Scientist: The starting design is a 123-residue nanobody against a DUF1090 domain-containing protein from Alteromonadales.

Target sequence: MKVDYKLGLFILVCVSSNAFASASDCRDLKACERKFCEINYQLSIAKSNNNEFKVDGLTKALKYAKENCSIQGLRDDLLDKIDDKMADIEGYRQDLNEAESDNETDKIEKYQRKIKEKEEDISELEIELAELQ

Starting nanobody: EVQLVESGGGLVQPGGSLRLSCAASGFILRSAYNSWVRQAPGKGLEWIGVIFQDGSTDYNPSLKSLVTISRDNSKNTLYLQMNSLRAEDTATYYCARNSYAGKPWDVGGITIWGQGTTVTVSS

Modelled complex:
């Protein structure tokens, strides 16, 4: 049954303020753990409502999230993005070297700016990486 | 917070060897150019060398035969190996992070400095 029981959910669950406190506890968690926490909260509501289709769907969603949202996976993705930015910088260094060779002042300033923008992008990614622990 | 912390300095005899370490935190060493720079007492800054993203190095020609820079990515640590040390190598040694937009030998392009570690070469 996939019916939104606004009244039924309210009646079946409204006595327990602890369920809502569990949802608010997810706010202090990191990205992956917050995601797991939120799915578990919805799973607990689906179980209390005897909604077998939602329970099955949320159980699969939790399994998928745990298999695909890992701290190591998130770290690897950030490191890949950092590597991509470093490759961009390498290209701009070649352009900058050529512009310096030709004494093309406007191009020199352009490529220096592009490099600094990519360095800033890397710094932001490094902040994200540190936040993962 | 982004930090570079040098260690391994101290007293060493002429002709001796010493390896300095630089632990980086808050950024990944291979995502930047990293340099070693020294300052002898009463003198200006002297660039020693740089290590690039791919692990290749470039050195001050006057020091090239005496120094080797290396990096351990798993420890996020930069090293300076110094050999055949002389009294004139007495200095405070700094590790540093350079901008890619500057020249590797340009100490004015350094964006982050360590606190330095002192090496004294004396008998």
């Amino acid at each position: 049954m996939k019916v939104d029981y606004k009244l039924g959910l309210f009646i079946l669950v409204c006595v327990s303020s602890n369920a809502f406190a569990s949802a608010s506890d997810c706010r202090d968690l990191k990205a992956c753990e917050r995601k797991f926490c939120e799915i578990n909260y919805q799973l607990s509501i689906a179980k209390s409502n005897n909604n077998e289709f939602k329970v099955d769907g949320l159980t699969k969603a939790l399994k998928y999230a745990k298999e695909n949202c890992s701290i190591q996976g998130l770290r690897d993705d950030l490191l890949d993005k950092i590597d991509d930015k470093m490759a961009d910088i390498e290209g701009y260094r070649q352009d900058l070297n050529e512009a310096e060779s030709d004494n093309e002042t406007d191009k020199i300033e352009k490529y220096q700016r592009k490099i600094k923008e990519k360095e800033e992008d890397i710094s932001e990614l490094e902040i994200e990486l540190a936040e993962l622990q | 917070e982004v930090q570079l912390v040098e260690s391994g300095g101290g007293l060493v005899q002429p002709g001796g060897s010493l390896r300095l370490s630089c632990a980086a935190s808050g950024f990944i060493l291979r995502s930047a150019y990293n340099s070693w720079v020294r300052q002898a007492p009463g003198k200006g800054l002297e660039w020693i060398g740089v290590i690039f993203q791919d692990g290749s190095t470039d050195y001050n020609p006057s020091l090239k035969s005496l120094v080797t820079i290396s990096r351990d990515n798993s420890k996020n640590t930069l090293y300076l190996q110094m050999n055949s040390l002389r009294a004139e190598d007495t200095a405070t040694y700094y590790c540093a992070r350079n901008s890619y937009a500057g020249k590797p030998w340009d100490v004015g392009g350094i964006t982050i400095w360590g606190q330095g570690t002192t090496v004294t070469v004396s008998s």

Numbering is sequential along each chain. How does the nanobody sit?

Colleague: All structures and binding effects here are predicted, not measured. It lies against largely acidic helices. In CDR1, I28 and S31 contact target E126, and R30 pairs with target D83. Q53 in CDR2 rests on target M86. In CDR3, S99, Y100, A101 and K103 cover a patch including target I89, R93, E100, I115 and E119.

Scientist: Binder S99 hydrogen-bonds to target E119. Suppose S99→N were present. Would this be a poorer binder?

Colleague: Yes, it is predicted to be poorer, with no reliable pose. Serine's short hydroxyl side chain may meet the carboxylate at a distance the longer amide cannot match.

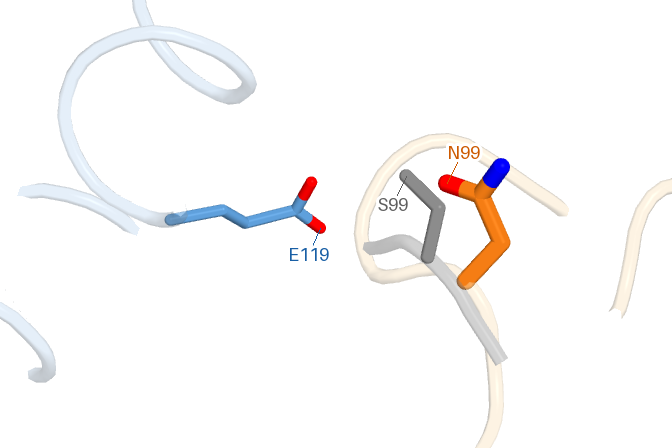
S99→N beside target E119, with the old side chain gray, the new one orange and target residues blue. Throughout, dashed lines are the polar contacts of just the one model drawn; the text follows the consensus of the predictions, so the two can differ.

Scientist: In CDR1, Y33 only grazes target R93. Would Y33→W hurt binding?

Colleague: No, it should help, actually. W33 packs against R93, probably because the broader ring offers arginine more surface. This variant becomes the incumbent, the best design so far and the base for further edits.

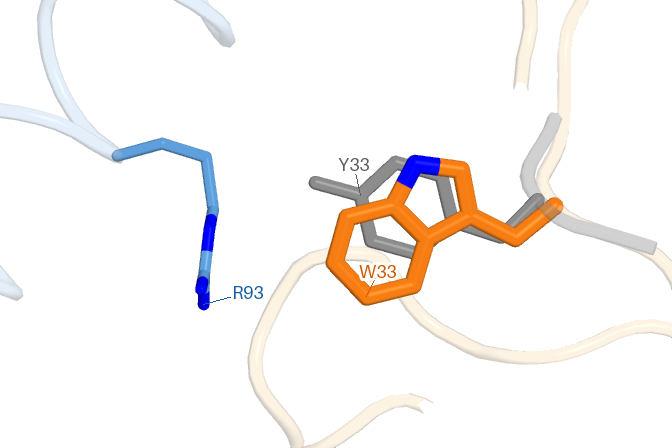
Y33→W beside target R93.

Scientist: Binder I28 lies against target E126 and L129, with a backbone hydrogen bond to E126. Does the I28→M variant bind less or more avidly than the incumbent?

Colleague: Far less avidly, by prediction. M28 touches target L79 and L129, but both it and binder S31 lose their hydrogen bonds to E126. The longer, flexible chain may reseat CDR1, and new contacts elsewhere apparently don't compensate.

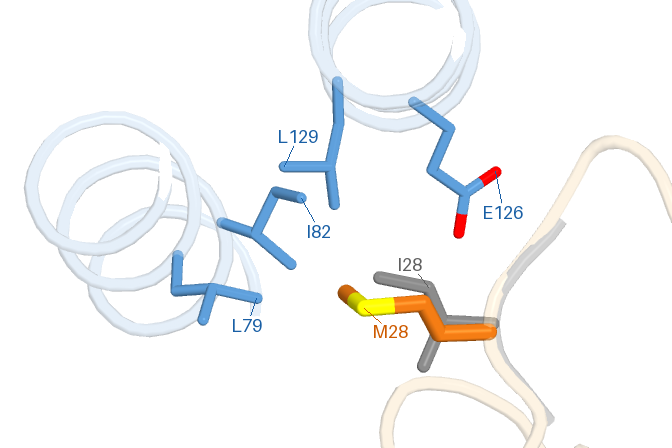
I28→M among target L79, I82, E126 and L129.

Scientist: Near that isoleucine, binder R30 forms a salt bridge with target D83. Evaluate I28→L plus R30→S against the incumbent.

Colleague: The variant probably underperforms badly, and no dependable pose emerges. Losing the charge pair is a plausible cause, though this variant alone cannot separate the edits.

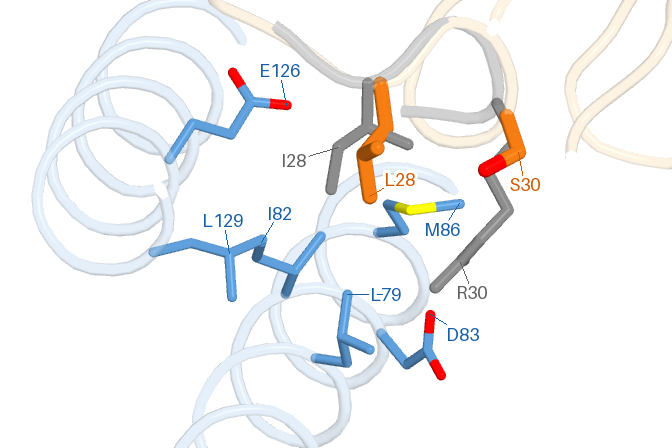
I28→L and R30→S, laid onto the incumbent's pose, with target L79, I82, D83, M86, E126 and L129.

Scientist: Binder Y100 packs against target I89 and E119, and its backbone hydrogen-bonds to R93 and E119. Is Y100→E, together with R30→S at the D83 bridge, likely to strengthen binding?

Colleague: No, it probably weakens it greatly. The placement is uncertain, but removing a positive charge and adding a negative one would be expected to suit this acidic surface poorly.

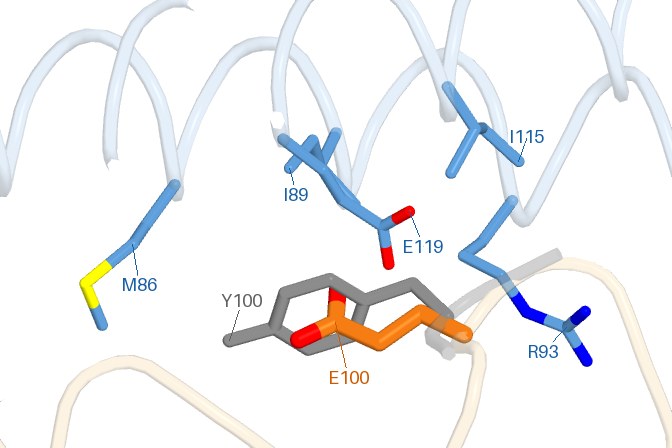
Y100→E, laid onto the incumbent's pose, with target M86, I89, R93, I115 and E119.

Scientist: In CDR1, G26 brushes target E126, while I28 contacts E126 and L129. Suppose G26→H and I28→E were present. Would the binder be poorer?

Colleague: Yes, much poorer in the prediction, and without a trustworthy pose. Glutamate may be repelled by E126 and fit badly against nonpolar L129. Losing glycine's flexibility could also contribute.

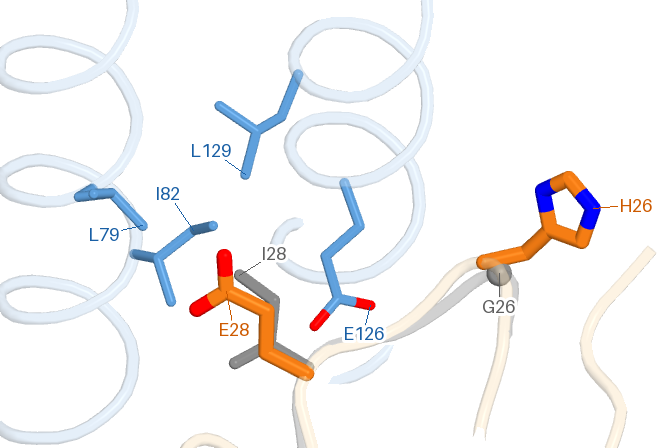
I28→E and G26→H, laid onto the incumbent's pose, with target L79, I82, E126 and L129.

Scientist: Binder F27 makes only slight contact with target E126. Would F27→H hurt how the nanobody sticks?

Colleague: No, likely no real effect. H27 packs against E126, and binder R97 gains a salt bridge to that glutamate. Those added contacts bring no clear benefit, so the incumbent stays.

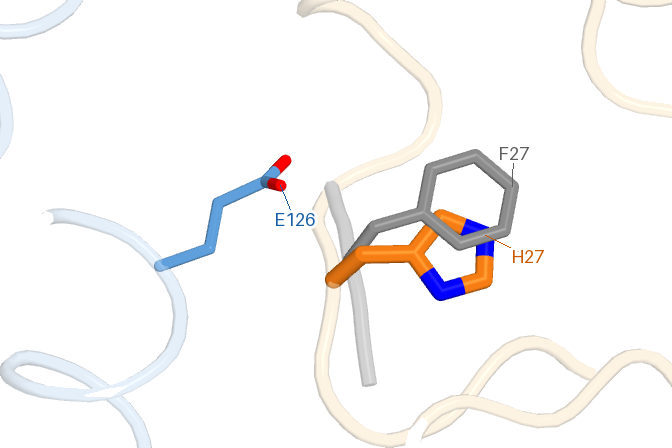
F27→H beside target E126.

Scientist: In CDR3, Y100 rests on target I89 and E119, and G102 makes a backbone hydrogen bond to target R93. With Y100→M and G102→S, is binding less or more avid?

Colleague: More avid, as modelled, and both edits join the incumbent. M100 keeps tyrosine's packing and backbone bonds and adds target M86, while S102 only skims R93. Flexible methionine may fit this nonpolar patch better, but neither edit is isolated.

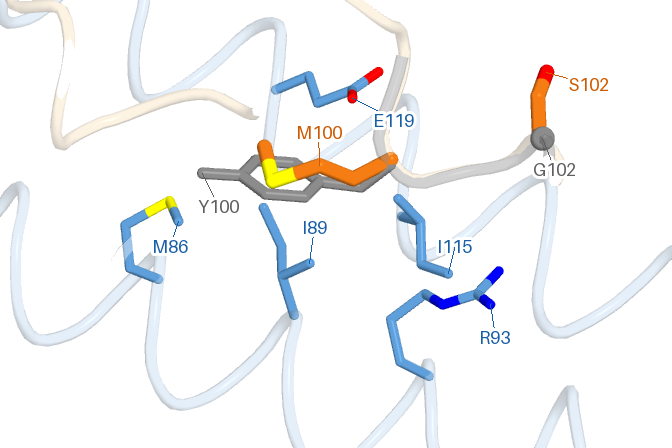
Y100→M and G102→S with target M86, I89, R93, I115 and E119.

Scientist: Binder S99 still hydrogen-bonds to target E119. Evaluate S99→R against the incumbent.

Colleague: It probably underperforms by a wide margin, with no convincing pose. Arginine complements glutamate in charge, yet it fares poorly, as asparagine does. That suggests the position needs a small side chain.

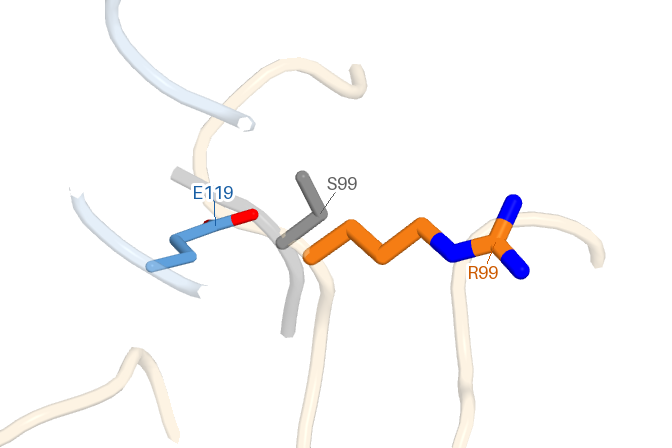
S99→R beside target E119.

Scientist: Binder R30 and K103 form salt bridges with target D83 and E100, respectively. Is R30→L plus K103→F likely to strengthen binding?

Colleague: No, it probably weakens it sharply, and the nanobody cannot be placed reliably. Neither nonpolar replacement can pair with a carboxylate, so anchors in both CDR1 and CDR3 are presumably lost. Their separate costs are unknown.

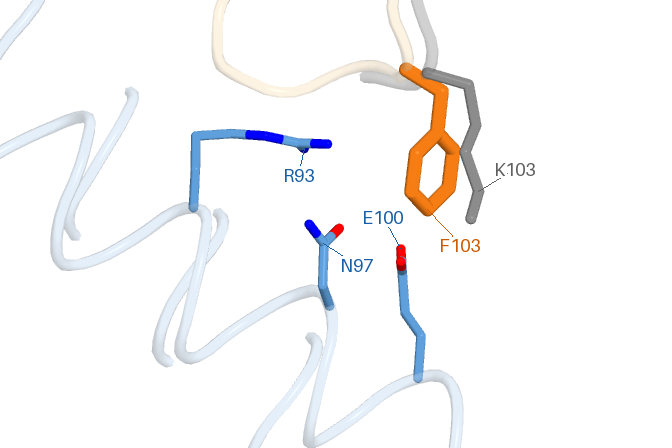
K103→F, laid onto the incumbent's pose, with target R93, N97 and E100.

Scientist: Binder M100 sits against target M86, I89 and E119, while binder S102 skims R93. Suppose M100→W and S102→G were present. Would this be a poorer binder?

Colleague: Yes, a poorer one is predicted. W100 keeps those contacts and also packs against target E90 and R93, but the pose shifts. Accommodating the bulky ring may compromise the overall fit, although the glycine could matter too.

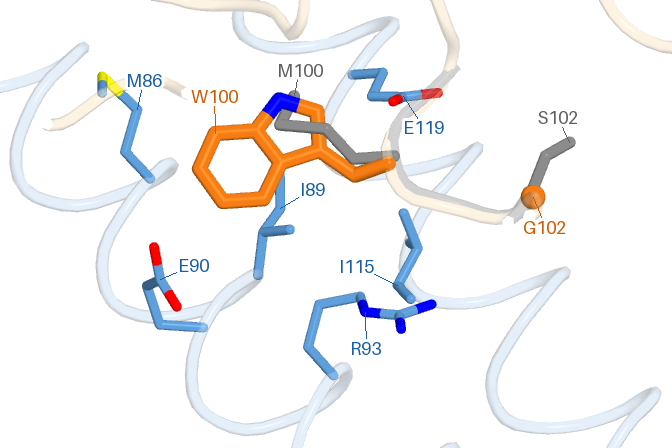
M100→W and S102→G with target M86, I89, E90, R93, I115 and E119.

Scientist: Binder I28 contacts target E126 and L129, and binder S99 bonds to E119. Would I28→V with S99→L hurt binding?

Colleague: Yes, it's predicted to hurt severely, leaving no credible pose. Leucine cannot supply serine's side-chain hydrogen bond, and the result fits the other enlargements at 99. Valine may also be too short to reach L129 well.

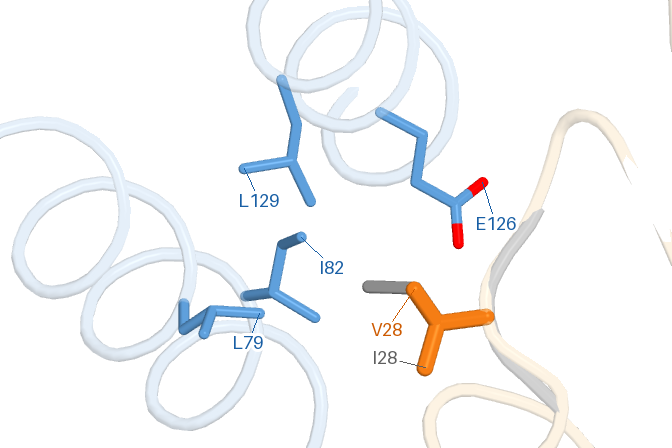
I28→V, laid onto the incumbent's pose, with target L79, I82, E126 and L129.

Scientist: Binder A101 nestles against target Q112, I115 and K116, and binder I28 against L129. Does a variant with I28→D and A101→T bind less or more avidly?

Colleague: Far less avidly, by prediction, and its placement is unclear. Aspartate would bring negative charge near target E126, while threonine might crowd alanine's niche. Either could be responsible.

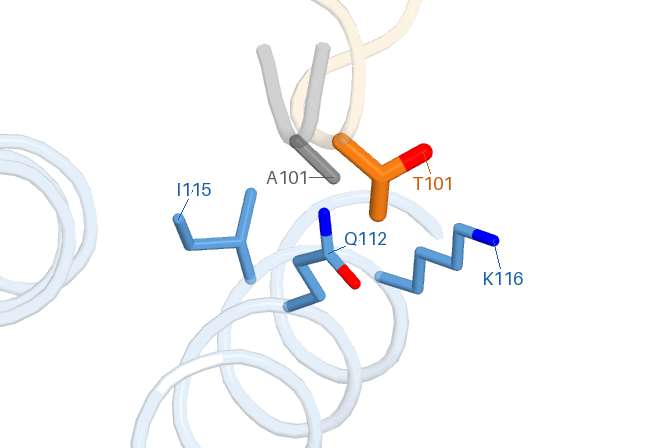
A101→T, laid onto the incumbent's pose, with target Q112, I115 and K116.

Scientist: Binder I28 retains its backbone bond to target E126 and its packing with L129. Evaluate I28→L alone.

Colleague: It probably outperforms the incumbent, and so replaces it. L28 keeps both contacts, while binder S31 trades its E126 hydrogen bond for packing against target M86. The contacts don't clearly explain the gain, though leucine's shape may fit better. This also points to R30→S as the likely liability in their earlier pairing.

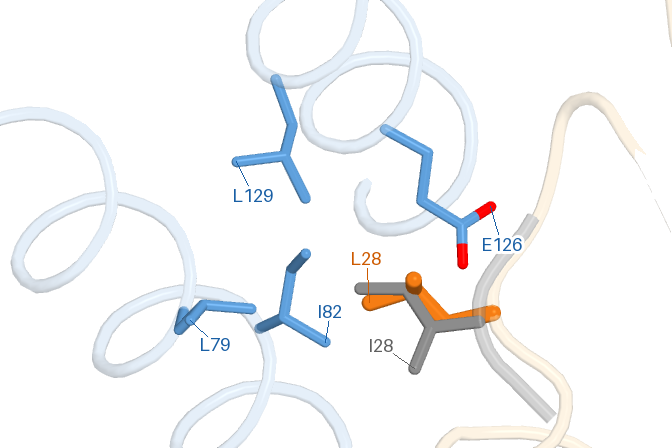
I28→L among target L79, I82, E126 and L129.

Scientist: Binder G26 scarcely reaches target E126. Is G26→L likely to strengthen binding?

Colleague: No, probably neutral. L26 only brushes target E126 and A130, so it seems too peripheral to bury much surface. The incumbent keeps glycine.

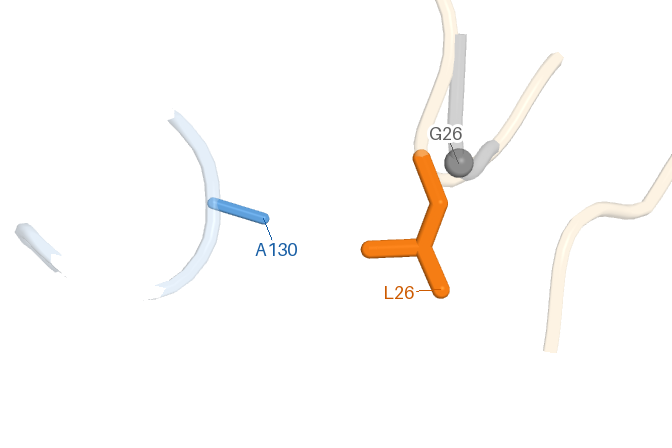
G26→L beside target A130.

Scientist: Binder F27 grazes target E126. In CDR2, Q53 rests on target M86 and hydrogen-bonds to E90. Suppose F27→L and Q53→M were present. Would the binder be poorer?

Colleague: No, it is predicted to be better, and becomes the incumbent. M53 packs against M86 and E90, while L27 remains marginal. Target E126 gains a hydrogen bond from binder S31 and a salt bridge from binder R97, and binder M100 leaves M86. Nonpolar packing at 53 plausibly helps, but the credit belongs to the pair.

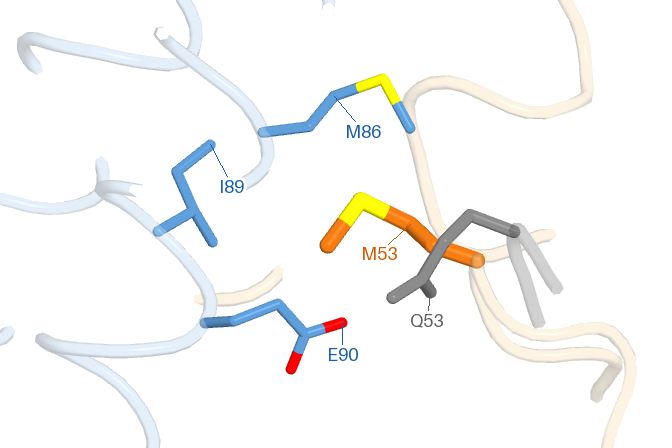
Q53→M with target M86, I89 and E90.

Scientist: Binder S102 has just a glancing contact with target R93. Would S102→R hurt binding?

Colleague: No, likely no real effect. R102 also hardly meets R93, perhaps because it points toward solvent, where its size and charge matter little. Serine stays.

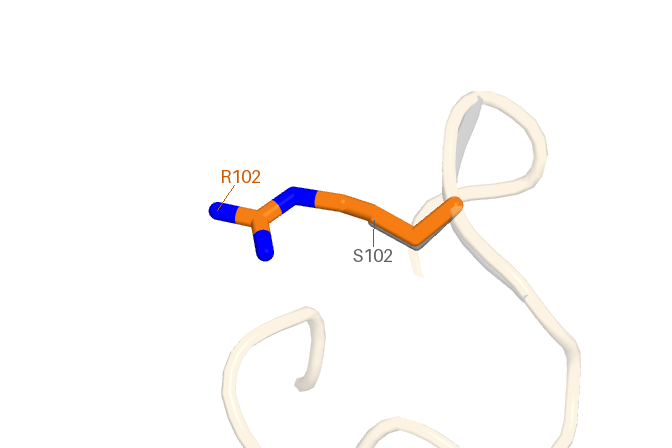
S102→R, with no target residue close enough to be drawn.

Scientist: Binder M53 lies against target M86 and E90, and binder M100 against I89 and E119. Does the variant with M53→S and M100→L bind less or more avidly?

Colleague: Less avidly, as modelled. S53 scarcely reaches M86. L100 keeps the backbone bonds and packs against M86 and I89, but no longer against E119, and binder S31 loses its bond to target E126. Reduced packing from the shorter side chains may explain the decline, though their shares are unclear.

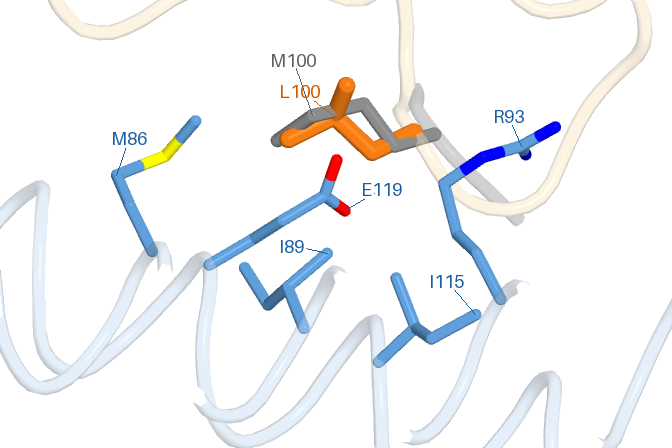
M100→L with target M86, I89, R93, I115 and E119.

Scientist: Which design comes out best overall?

Colleague: The incumbent carrying F27→L, I28→L, Y33→W, Q53→M, Y100→M and G102→S. It is predicted to bind far better than the start, and its interface is modelled with confidence.

Its sequence: EVQLVESGGGLVQPGGSLRLSCAASGLLLRSAWNSWVRQAPGKGLEWIGVIFMDGSTDYNPSLKSLVTISRDNSKNTLYLQMNSLRAEDTATYYCARNSMASKPWDVGGITIWGQGTTVTVSS

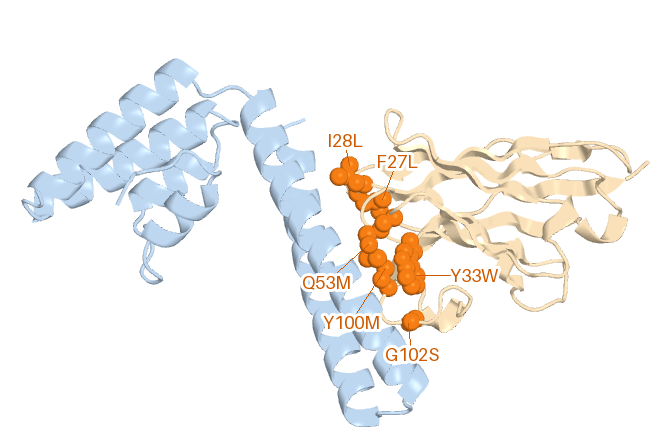
The whole final complex, with the target pale blue, the binder pale orange and side chains that differ from the start as orange spheres.

Scientist: What does this target want from a binder?

Colleague: The predictions favor well-fitted nonpolar packing along the helices, combined with partners for their acidic residues. For packing, that means binder leucine at 28 against target L129, tryptophan at 33 against target R93, and a small alanine at 101 by target I115. Methionines at 53 and 100 cover target M86 and I89, although each arrives with a companion edit.

On the polar side, they favor keeping binder R30 for target D83 and the small hydroxyl of S99 for target E119. Binder K103 pairs with target E100, though its value is never isolated, and binder S31 and R97 engage target E126. Binder positions 26, 27 and 102 look more tolerant.

They argue against enlarging 99 or putting methionine at 28. From paired edits, they also disfavor acids at 28 or 100, tryptophan at 100, and removing the positive anchors. Extra contacts alone are a poor guide, since a variant can touch more of the target and still be predicted to bind less well.